Client: The target is Lrp, the leucine-responsive regulatory protein from Archaea. Its sequence: MDEKDRDILNLLIDNSRISNTEIAKVLNVSEGTVRKRIKKMIDEGIIKRFTVETSDNTIDALILVKIDNKKYKEVLQRLRARYYEIYEFSGRIDVAIRIKTDSTDNLNRIVDQIREIEGVVDTDTLIRLQ

My starting nanobody, numbered sequentially like the target: QVQLVESGGGLVQAGDSLRLSCAASGRISSDARIAWFRQAPGKEREFVAAIMWSGDYPYYADSVRGRFTISKDNAKNTVNLRMNSLKSEDTAIYYCAAVQGPSGGPVDDENLYDYWGQGTQVTVSS

Computed backbone of the complex, before any changes:
């Protein structure tokens, strides 16, 4: 990945609706060059996807999980099998699981299910305010 | 854009085995989740099994655990559902579904999934 690829990425990060023609103009290269470089970055997984960010009324939470050291691998594998957005950490918390849901009842049910896993020592639920 | 096409459905007898395949077109991240759901006549759609597109972390509904196997076929680039010891209760339309990108929830929640196939009919006669 070279300097032109980084410049293209920065323009897309700022405005992902920017056209290849506009990128070419800003960077003083051909539109074909821009198109080929973007395609290569997509093919290589440097650009994962294009998406939109919306406002919505859903609850966005992180469930922080502390796992018994003796059962760490076993519990982690169970959590990774069931939950799509899961992150490992070093430190006082072992994993975080992101949950987006439209009800606190559903969030509470998920937390209860995680707490029932043998080897889960503690959980703490953080609800995003902003 | 992801498009999903199921294949392998049909009519079989109770006790038989059947293999469903889900072919995906478009770019799919290795950490995407692919799932099978099914819907019997007059019933709500229910979760069957899920796996990462990488082939890791299979997860099963209790009703099928031990009988069904979800796997990634890297040669054909498909996610397959091998269904053994089929019962009449397994009769349903089977749907392949996928999610990739920022999304929060358990893989057995159908609302997690953004892309759905058209479905393939599995009929198990006694």
């Amino acid at each position: 990945m070279d300097e032109k690829d980084r410049d293209i990425l920065n323009l897309l990060i700022d405005n992902s609706r920017i056209s290849n023609t506009e990128i070419a103009k800003v960077l003083n290269v051909s539109e074909g060059t821009v198109r080929k470089r973007i395609k290569k970055m997509i093919d290589e997984g440097i650009i994962k996807r294009f998406t939109v960010e919306t406002s919505d009324n859903t609850i966005d939470a992180l469930i922080l999980v502390k796992i018994d050291n003796k059962k760490y691998k076993e519990v982690l594998q169970r959590l990774r099998a069931r939950y799509y957005e899961i992150y490992e950490f070093s430190g006082r918390i072992d994993v975080a699981i992101r949950i987006k849901t439209d009800s606190t009842d559903n969030l509470n049910r998920i937390v209860d299910q995680i707490r029932e896993i043998e080897g889960v020592v503690d959980t703490d639920t953080l609800i995003r305010l902003q | 854009q992801v498009q999903l096409v199921e294949s392998g459905g049909g009519l079989v007898q109770a006790g038989d085995s059947l293999r469903l395949s889900c072919a995906a077109s478009g770019r799919i991240s290795s950490d995407a989740r692919i799932a099978w759901f099914r819907q019997a006549p007059g019933k709500e759609r229910e979760f069957v099994a899920a796996i990462m597109w990488s082939g890791d972390y299979p997860y099963y509904a209790d009703s099928v655990r031990g009988r069904f196997t979800i796997s990634k076929d890297n040669a054909k680039n498909t996610v397959n559902l091998r269904m053994n010891s089929l019962k009449s209760e397994d009769t349903a339309i089977y749907y392949c579904a996928a999610v990739q990108g920022p999304s929060g929830g358990p893989v057995d929640d159908e609302n997690l999934y953004d892309y759905w196939g058209q479905g393939t009919q599995v009929t198990v006669s006694s």

Where does it sit?

Consultant: The nanobody's CDR loops surround Lrp's loop residues Tyr83 and Tyr84 and reach the neighbouring helices and strands. All structures and binding outcomes here are computer predictions, not measurements.

Client: Each step mutates the current lead, initially this nanobody. What about glycine in place of Tyr59 and tyrosine in place of Gly101?

Consultant: Tyr59 in CDR2 rests against Lrp's Ala81 and Arg82, hydrogen bonding to the latter. In CDR3, Gly101's backbone bonds to Lrp's Tyr84. Predicted affinity is far lower. Gly59 only grazes Ala81, while Tyr101 contacts Lrp's Lys48 and Arg49 instead. Either loss could be responsible.

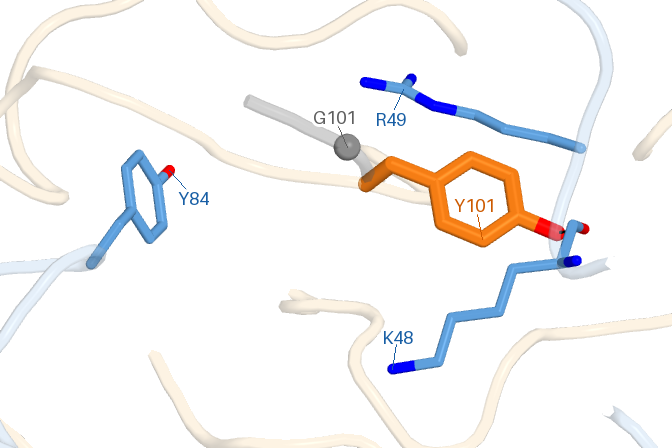
Tyrosine in place of Gly101 near Lrp's Lys48, Arg49 and Tyr84, with old gray, new orange and target blue. Only one of the repeated predictions is pictured each time, with dashes for its possible hydrogen bonds; the text goes by what most predictions agree on, which may be fewer bonds.

Client: And glutamate in place of Asp31, serine in place of Gly101, asparagine in place of Gly104 and leucine in place of Asp108?

Consultant: Asp31 brushes Lrp's Tyr84, and Gly101 bonds to it. Gly104 bonds to the backbone of Lrp's Lys100, and Asp108 forms a salt bridge with its Arg82. Predicted affinity drops steeply. No reliable pose emerges, so the cause is unclear.

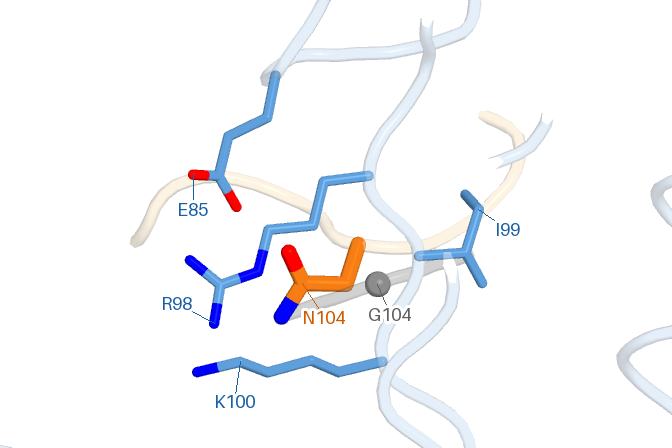
Asparagine in place of Gly104, near Lrp's Glu85 and Lys100.

Client: Asparagine in place of Arg33, with arginine in place of Met52?

Consultant: Arg33 in CDR1 bonds to Lrp's backbone at Arg80 and Ala81 and touches its Tyr84. Met52 in CDR2 has no stable contact. Predicted affinity is higher, making this the current lead. Asn33 still touches Tyr84, while Arg52 lies against it and bonds to Lrp's backbone at Arg80, Tyr83 and Tyr84. Arginine may reach these carbonyls better from CDR2, though neither mutation is tested alone.

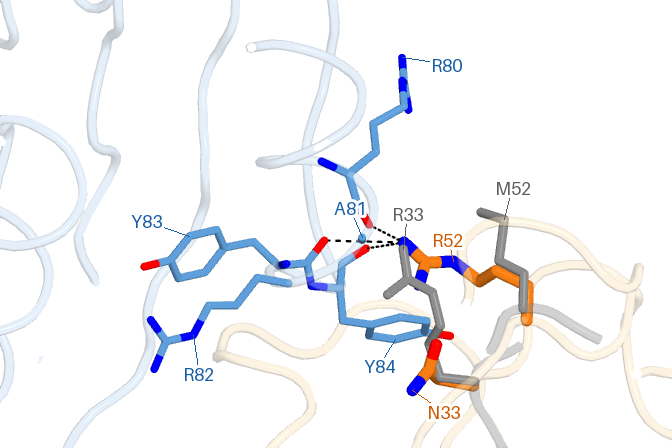
Asparagine in place of Arg33 and arginine in place of Met52, beside Lrp's Arg80 through Tyr84.

Client: Proline in place of Gly101?

Consultant: The glycine's backbone bonds to Lrp's Tyr84. This step gives much lower predicted affinity. Proline touches Tyr84 but, lacking an amide hydrogen, cannot donate a bond. That loss may matter in this version of the loop.

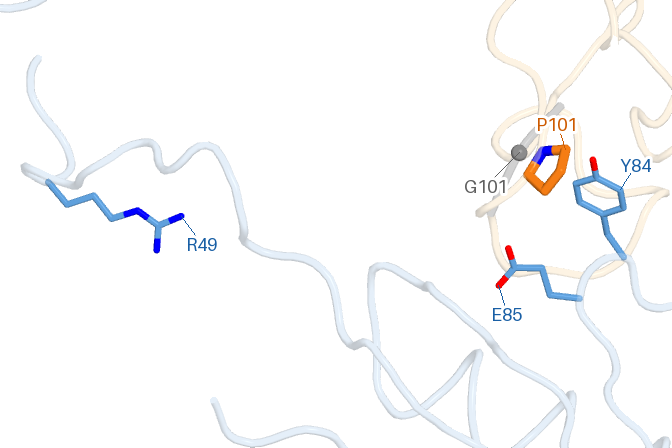
Proline in place of Gly101, near Lrp's Tyr84.

Client: What about glutamate in place of Pro106?

Consultant: This CDR3 proline sits against Lrp's Tyr83 and Ile110. Predicted affinity rises, and the mutation joins the current lead. Glutamate keeps both contacts and adds salt bridges to Lrp's Arg82 and Arg109, so complementary charge probably explains the gain.

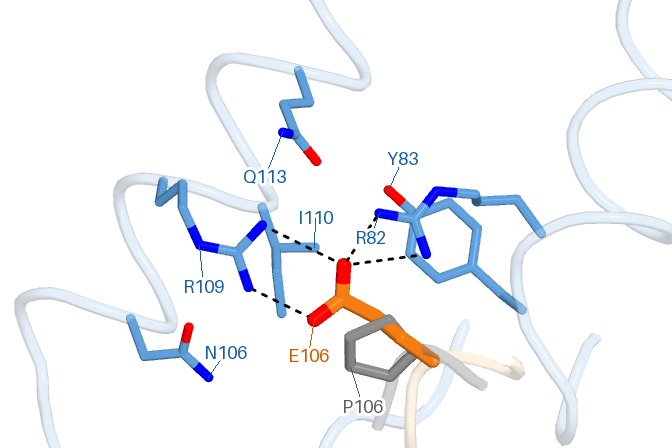
Glutamate in place of Pro106, among Lrp's Arg82, Tyr83, Arg109 and Ile110.

Client: Methionine in place of Ser103, plus lysine in place of Gly104?

Consultant: Ser103 touches Lrp's Tyr84 and makes a backbone bond to its Glu85. Gly104 skims Lrp's strand residues Glu85, Arg98, Ile99 and Lys100. Predicted affinity is far lower. Met103 loses the bond, Lys104 approaches Arg98, and the nanobody's Arg52 loses backbone bonds. Repulsion between positive charges may contribute.

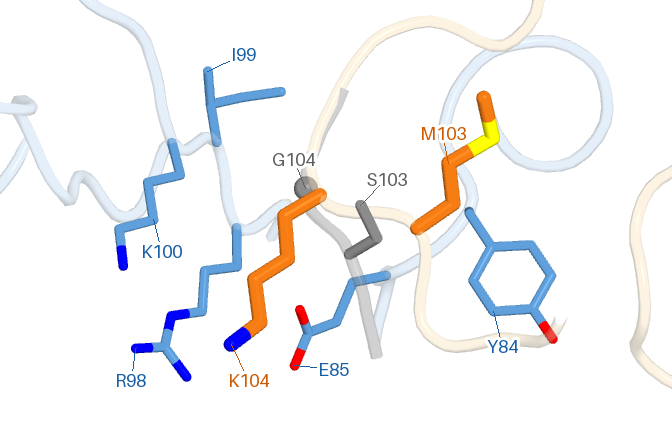
Methionine in place of Ser103 and lysine in place of Gly104, near Lrp's Tyr84 and Arg98.

Client: Leucine in place of Asp108, alone?

Consultant: The CDR3 aspartate pairs with Lrp's Arg82. Predicted affinity is about the same, so the current lead stays. Leucine finds no lasting partner. The salt bridge seems dispensable, perhaps because the nanobody's Glu106 also engages Arg82.

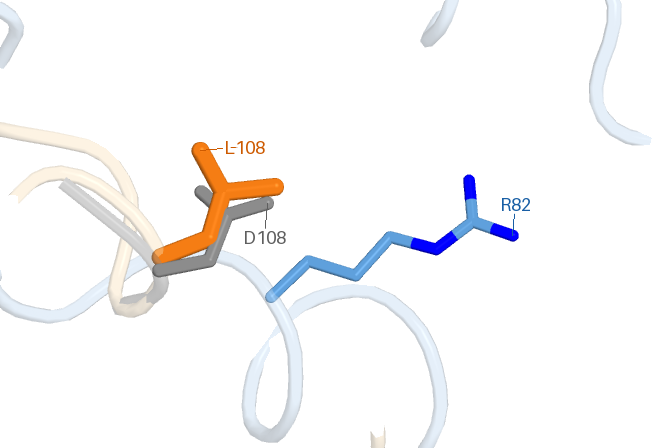
Leucine in place of Asp108, near Lrp's Arg82.

Client: Tyrosine in place of Gly104?

Consultant: The glycine lightly touches Lrp's strands. Predicted affinity comes out lower. Tyrosine makes fuller contact there, but backbone bonds vanish from the nanobody's Ser103 to Lrp's Glu85 and from its Gly105 to Lrp's Arg98. The side chain probably disturbs the loop's close fit.

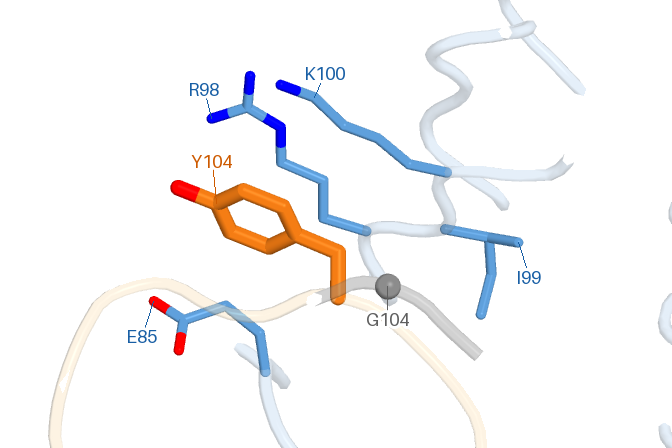
Tyrosine in place of Gly104, beside Lrp's Glu85 and Arg98 through Lys100.

Client: Now glycine in place of Arg27, arginine in place of Ser103, tyrosine in place of Gly104 and aspartate in place of Gly105?

Consultant: Arg27 in CDR1 bonds to Lrp's Glu44, and Ser103 to its Glu85. Gly104 skims the strands, and Gly105 bonds to Lrp's backbone at Tyr84 and Arg98. The result is far lower predicted affinity. Asp105 loses those bonds, and Arg103 nears Lrp's similarly charged Arg49. Both could hurt, despite Tyr104's added packing and Gly27's bond to Lrp's Asp43.

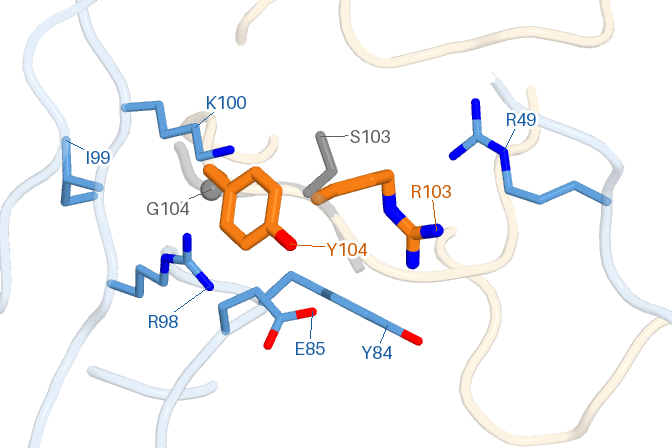
Arginine in place of Ser103 and tyrosine in place of Gly104, near Lrp's Arg49, Tyr84 and Lys100.

Client: Tyrosine in place of Asp108, with tryptophan in place of Leu112?

Consultant: Asp108 pairs with Lrp's Arg82, and Leu112 in CDR3 leans on its Tyr84. Predicted affinity falls sharply. Crowding is conceivable, but there is no dependable pose to interpret.

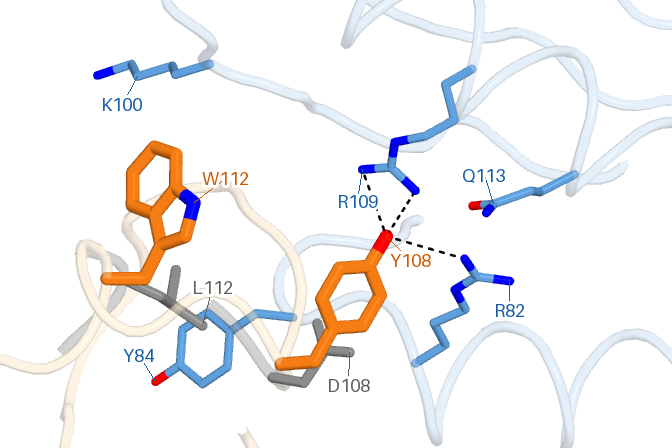
Tyrosine in place of Asp108 and tryptophan in place of Leu112, near Lrp's Arg82 and Tyr84.

Client: Phenylalanine in place of Tyr57?

Consultant: This CDR2 ring lies on Lrp's helix at Gln77, Arg80 and Ala81. Predicted affinity hardly changes, and tyrosine stays. Phenylalanine makes the same contacts, suggesting the hydroxyl adds little.

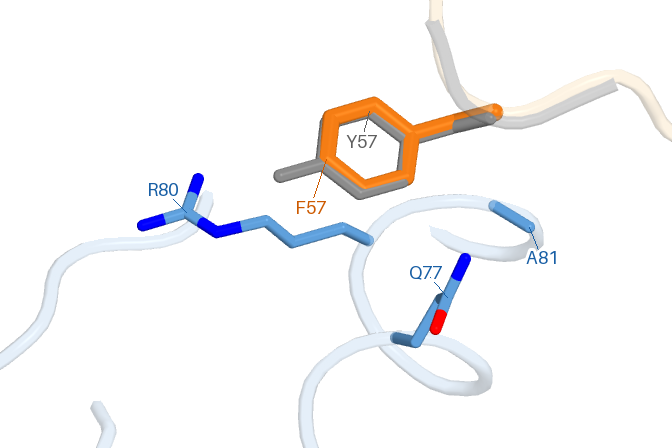
Phenylalanine in place of Tyr57, beside Lrp's Gln77, Arg80 and Ala81.

Client: What about valine in place of Ile34, proline in place of Gly101, arginine in place of Ser103 and leucine in place of Asp108?

Consultant: Ile34 in CDR1 has no stable target contact. The others bond to Lrp's Tyr84, Glu85 and Arg82, respectively. Predicted affinity is higher, and all four enter the current lead.

The new residues make little or no contact with Lrp. Elsewhere, the nanobody's Asp31 and Asn33 gain backbone bonds to Tyr84, and its Arg52 trades a bond to Tyr84 for one to Lrp's Arg80. The loops may settle differently, accommodating a proline that hurt alone, but the contacts don't identify a responsible mutation.

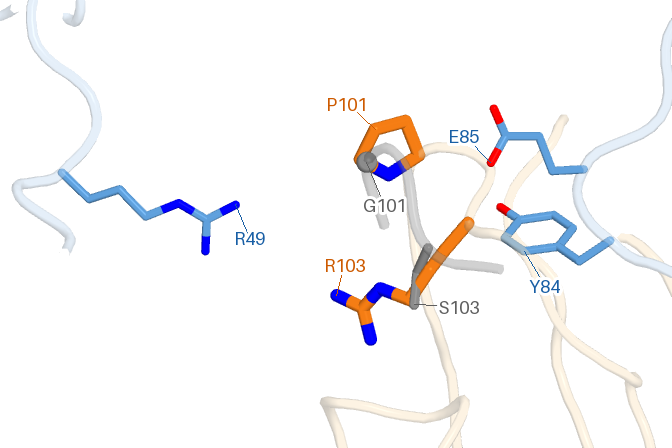
Proline in place of Gly101 and arginine in place of Ser103, near Lrp's Tyr84 and Glu85.

Client: Serine in place of Gly104?

Consultant: The glycine's backbone now bonds to Lrp's Glu85. With serine, predicted affinity is lower. It keeps that bond and touches Lrp's Arg98, Ile99 and Lys100, but the nanobody's Gly105 loses its bond to Arg98. Even a small side chain seems to spoil the fit.

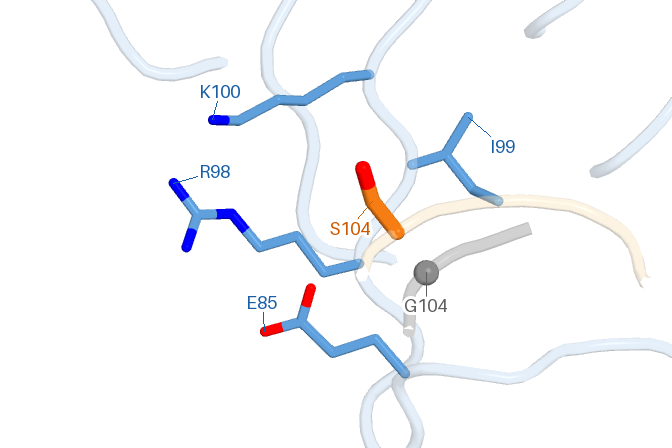
Serine in place of Gly104, beside Lrp's Glu85 and Arg98 through Lys100.

Client: And phenylalanine in place of Tyr57 on this lead?

Consultant: Tyrosine still covers Lrp's Gln77, Arg80 and Ala81. Predicted affinity is essentially unchanged, so the current lead stands. Those contacts persist, again suggesting that the ring suffices.

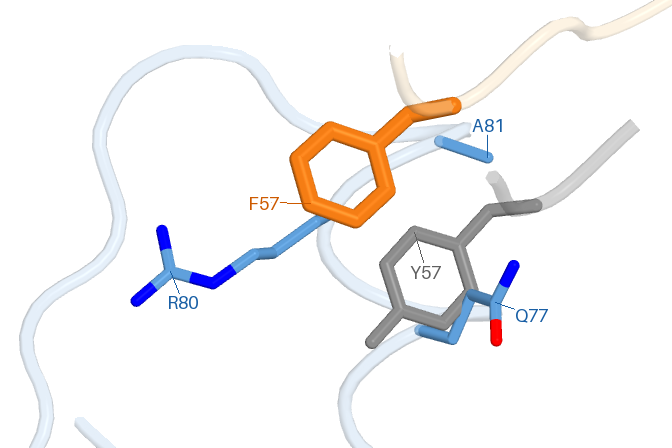
Phenylalanine in place of Tyr57, near Lrp's Gln77, Arg80 and Ala81.

Client: Phenylalanine in place of Gly105?

Consultant: Gly105 bonds to Lrp's backbone at Tyr84 and Arg98. Predicted affinity is much lower. Phenylalanine adds packing against Tyr84 but loses the Arg98 bond, and the nanobody's Asp31, Asn33 and Arg52 also lose bonds. Its bulk probably displaces the surrounding loops.

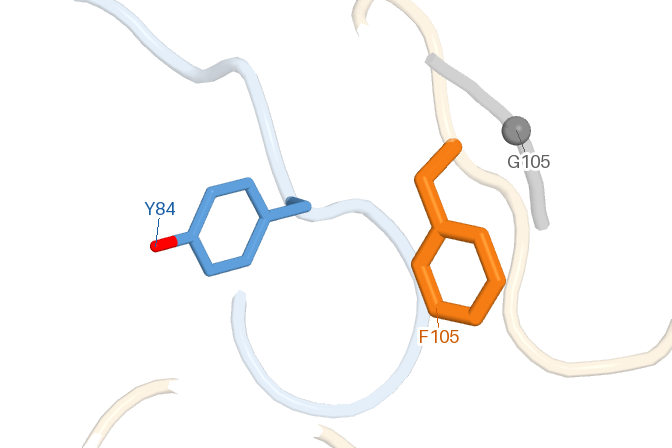
Phenylalanine in place of Gly105 near Lrp's Tyr84, with the old binder overlaid on the new pose.

Client: Tyrosine in place of Asn33, arginine in place of Pro102, lysine in place of Arg103 and serine in place of Gly105?

Consultant: Asn33 bonds to Lrp's Tyr84. Pro102 rests against Lrp's Tyr84 and Glu85, which Arg103 grazes, and Gly105 links Tyr84 with Lrp's Arg98. Predicted affinity is far lower. Tyr33 still engages Tyr84 and Lys103 touches Glu85, but Arg102 makes little contact and Ser105 loses the Arg98 bond. A disrupted CDR3 fit is plausible, though the mutations' effects cannot be separated.

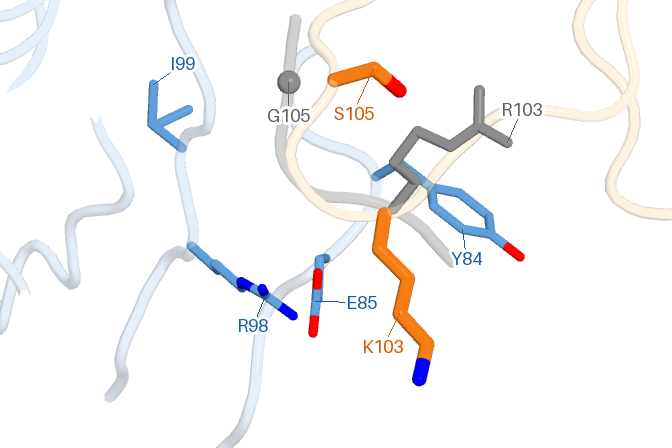
Lysine in place of Arg103 and serine in place of Gly105, near Lrp's Tyr84, Glu85 and Arg98.

Client: Which design is best overall?

Consultant: The lead from the twelfth step, with far higher predicted affinity than the start. It carries Asn33, Val34, Arg52, Pro101, Arg103, Glu106 and Leu108, and its interface is modelled with confidence.

Its sequence: QVQLVESGGGLVQAGDSLRLSCAASGRISSDANVAWFRQAPGKEREFVAAIRWSGDYPYYADSVRGRFTISKDNAKNTVNLRMNSLKSEDTAIYYCAAVQPPRGGEVLDENLYDYWGQGTQVTVSS

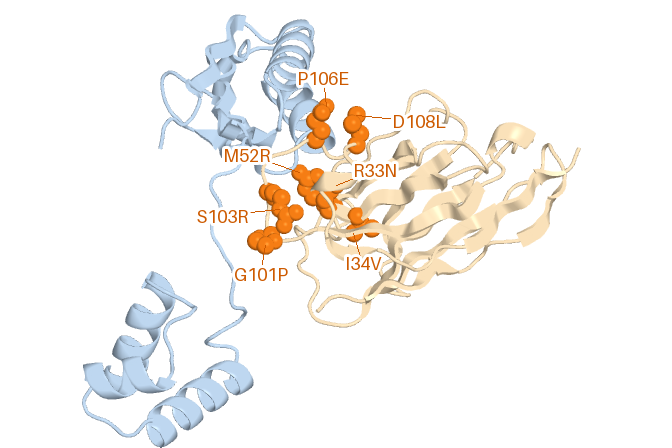
The final complex, with Lrp pale blue, the nanobody pale orange and side chains changed from the start as orange spheres.

Client: What does this target want from a binder?

Consultant: The predictions favor enclosing Lrp's Tyr84, here with the nanobody's Asn33, Arg52, Val99, Pro102 and Leu112, and bonding to the nearby backbone. On the nanobody, they favor arginine at 52, alongside asparagine at 33, to reach Lrp's carbonyls, and glutamate at 106 to pair with Lrp's Arg109. Either tyrosine or phenylalanine at 57 suits the helix, which the nanobody's Tyr59 and Val107 also touch. A charge at 108 appears optional.

They also favor glycine at 104 and 105, where backbone hydrogen bonds seem to outweigh extra packing. They disfavor side chains at either position, and possibly positive charges close to Lrp's arginines. Proline at 101 fares well only in combination, so it needs judging with the loops around it.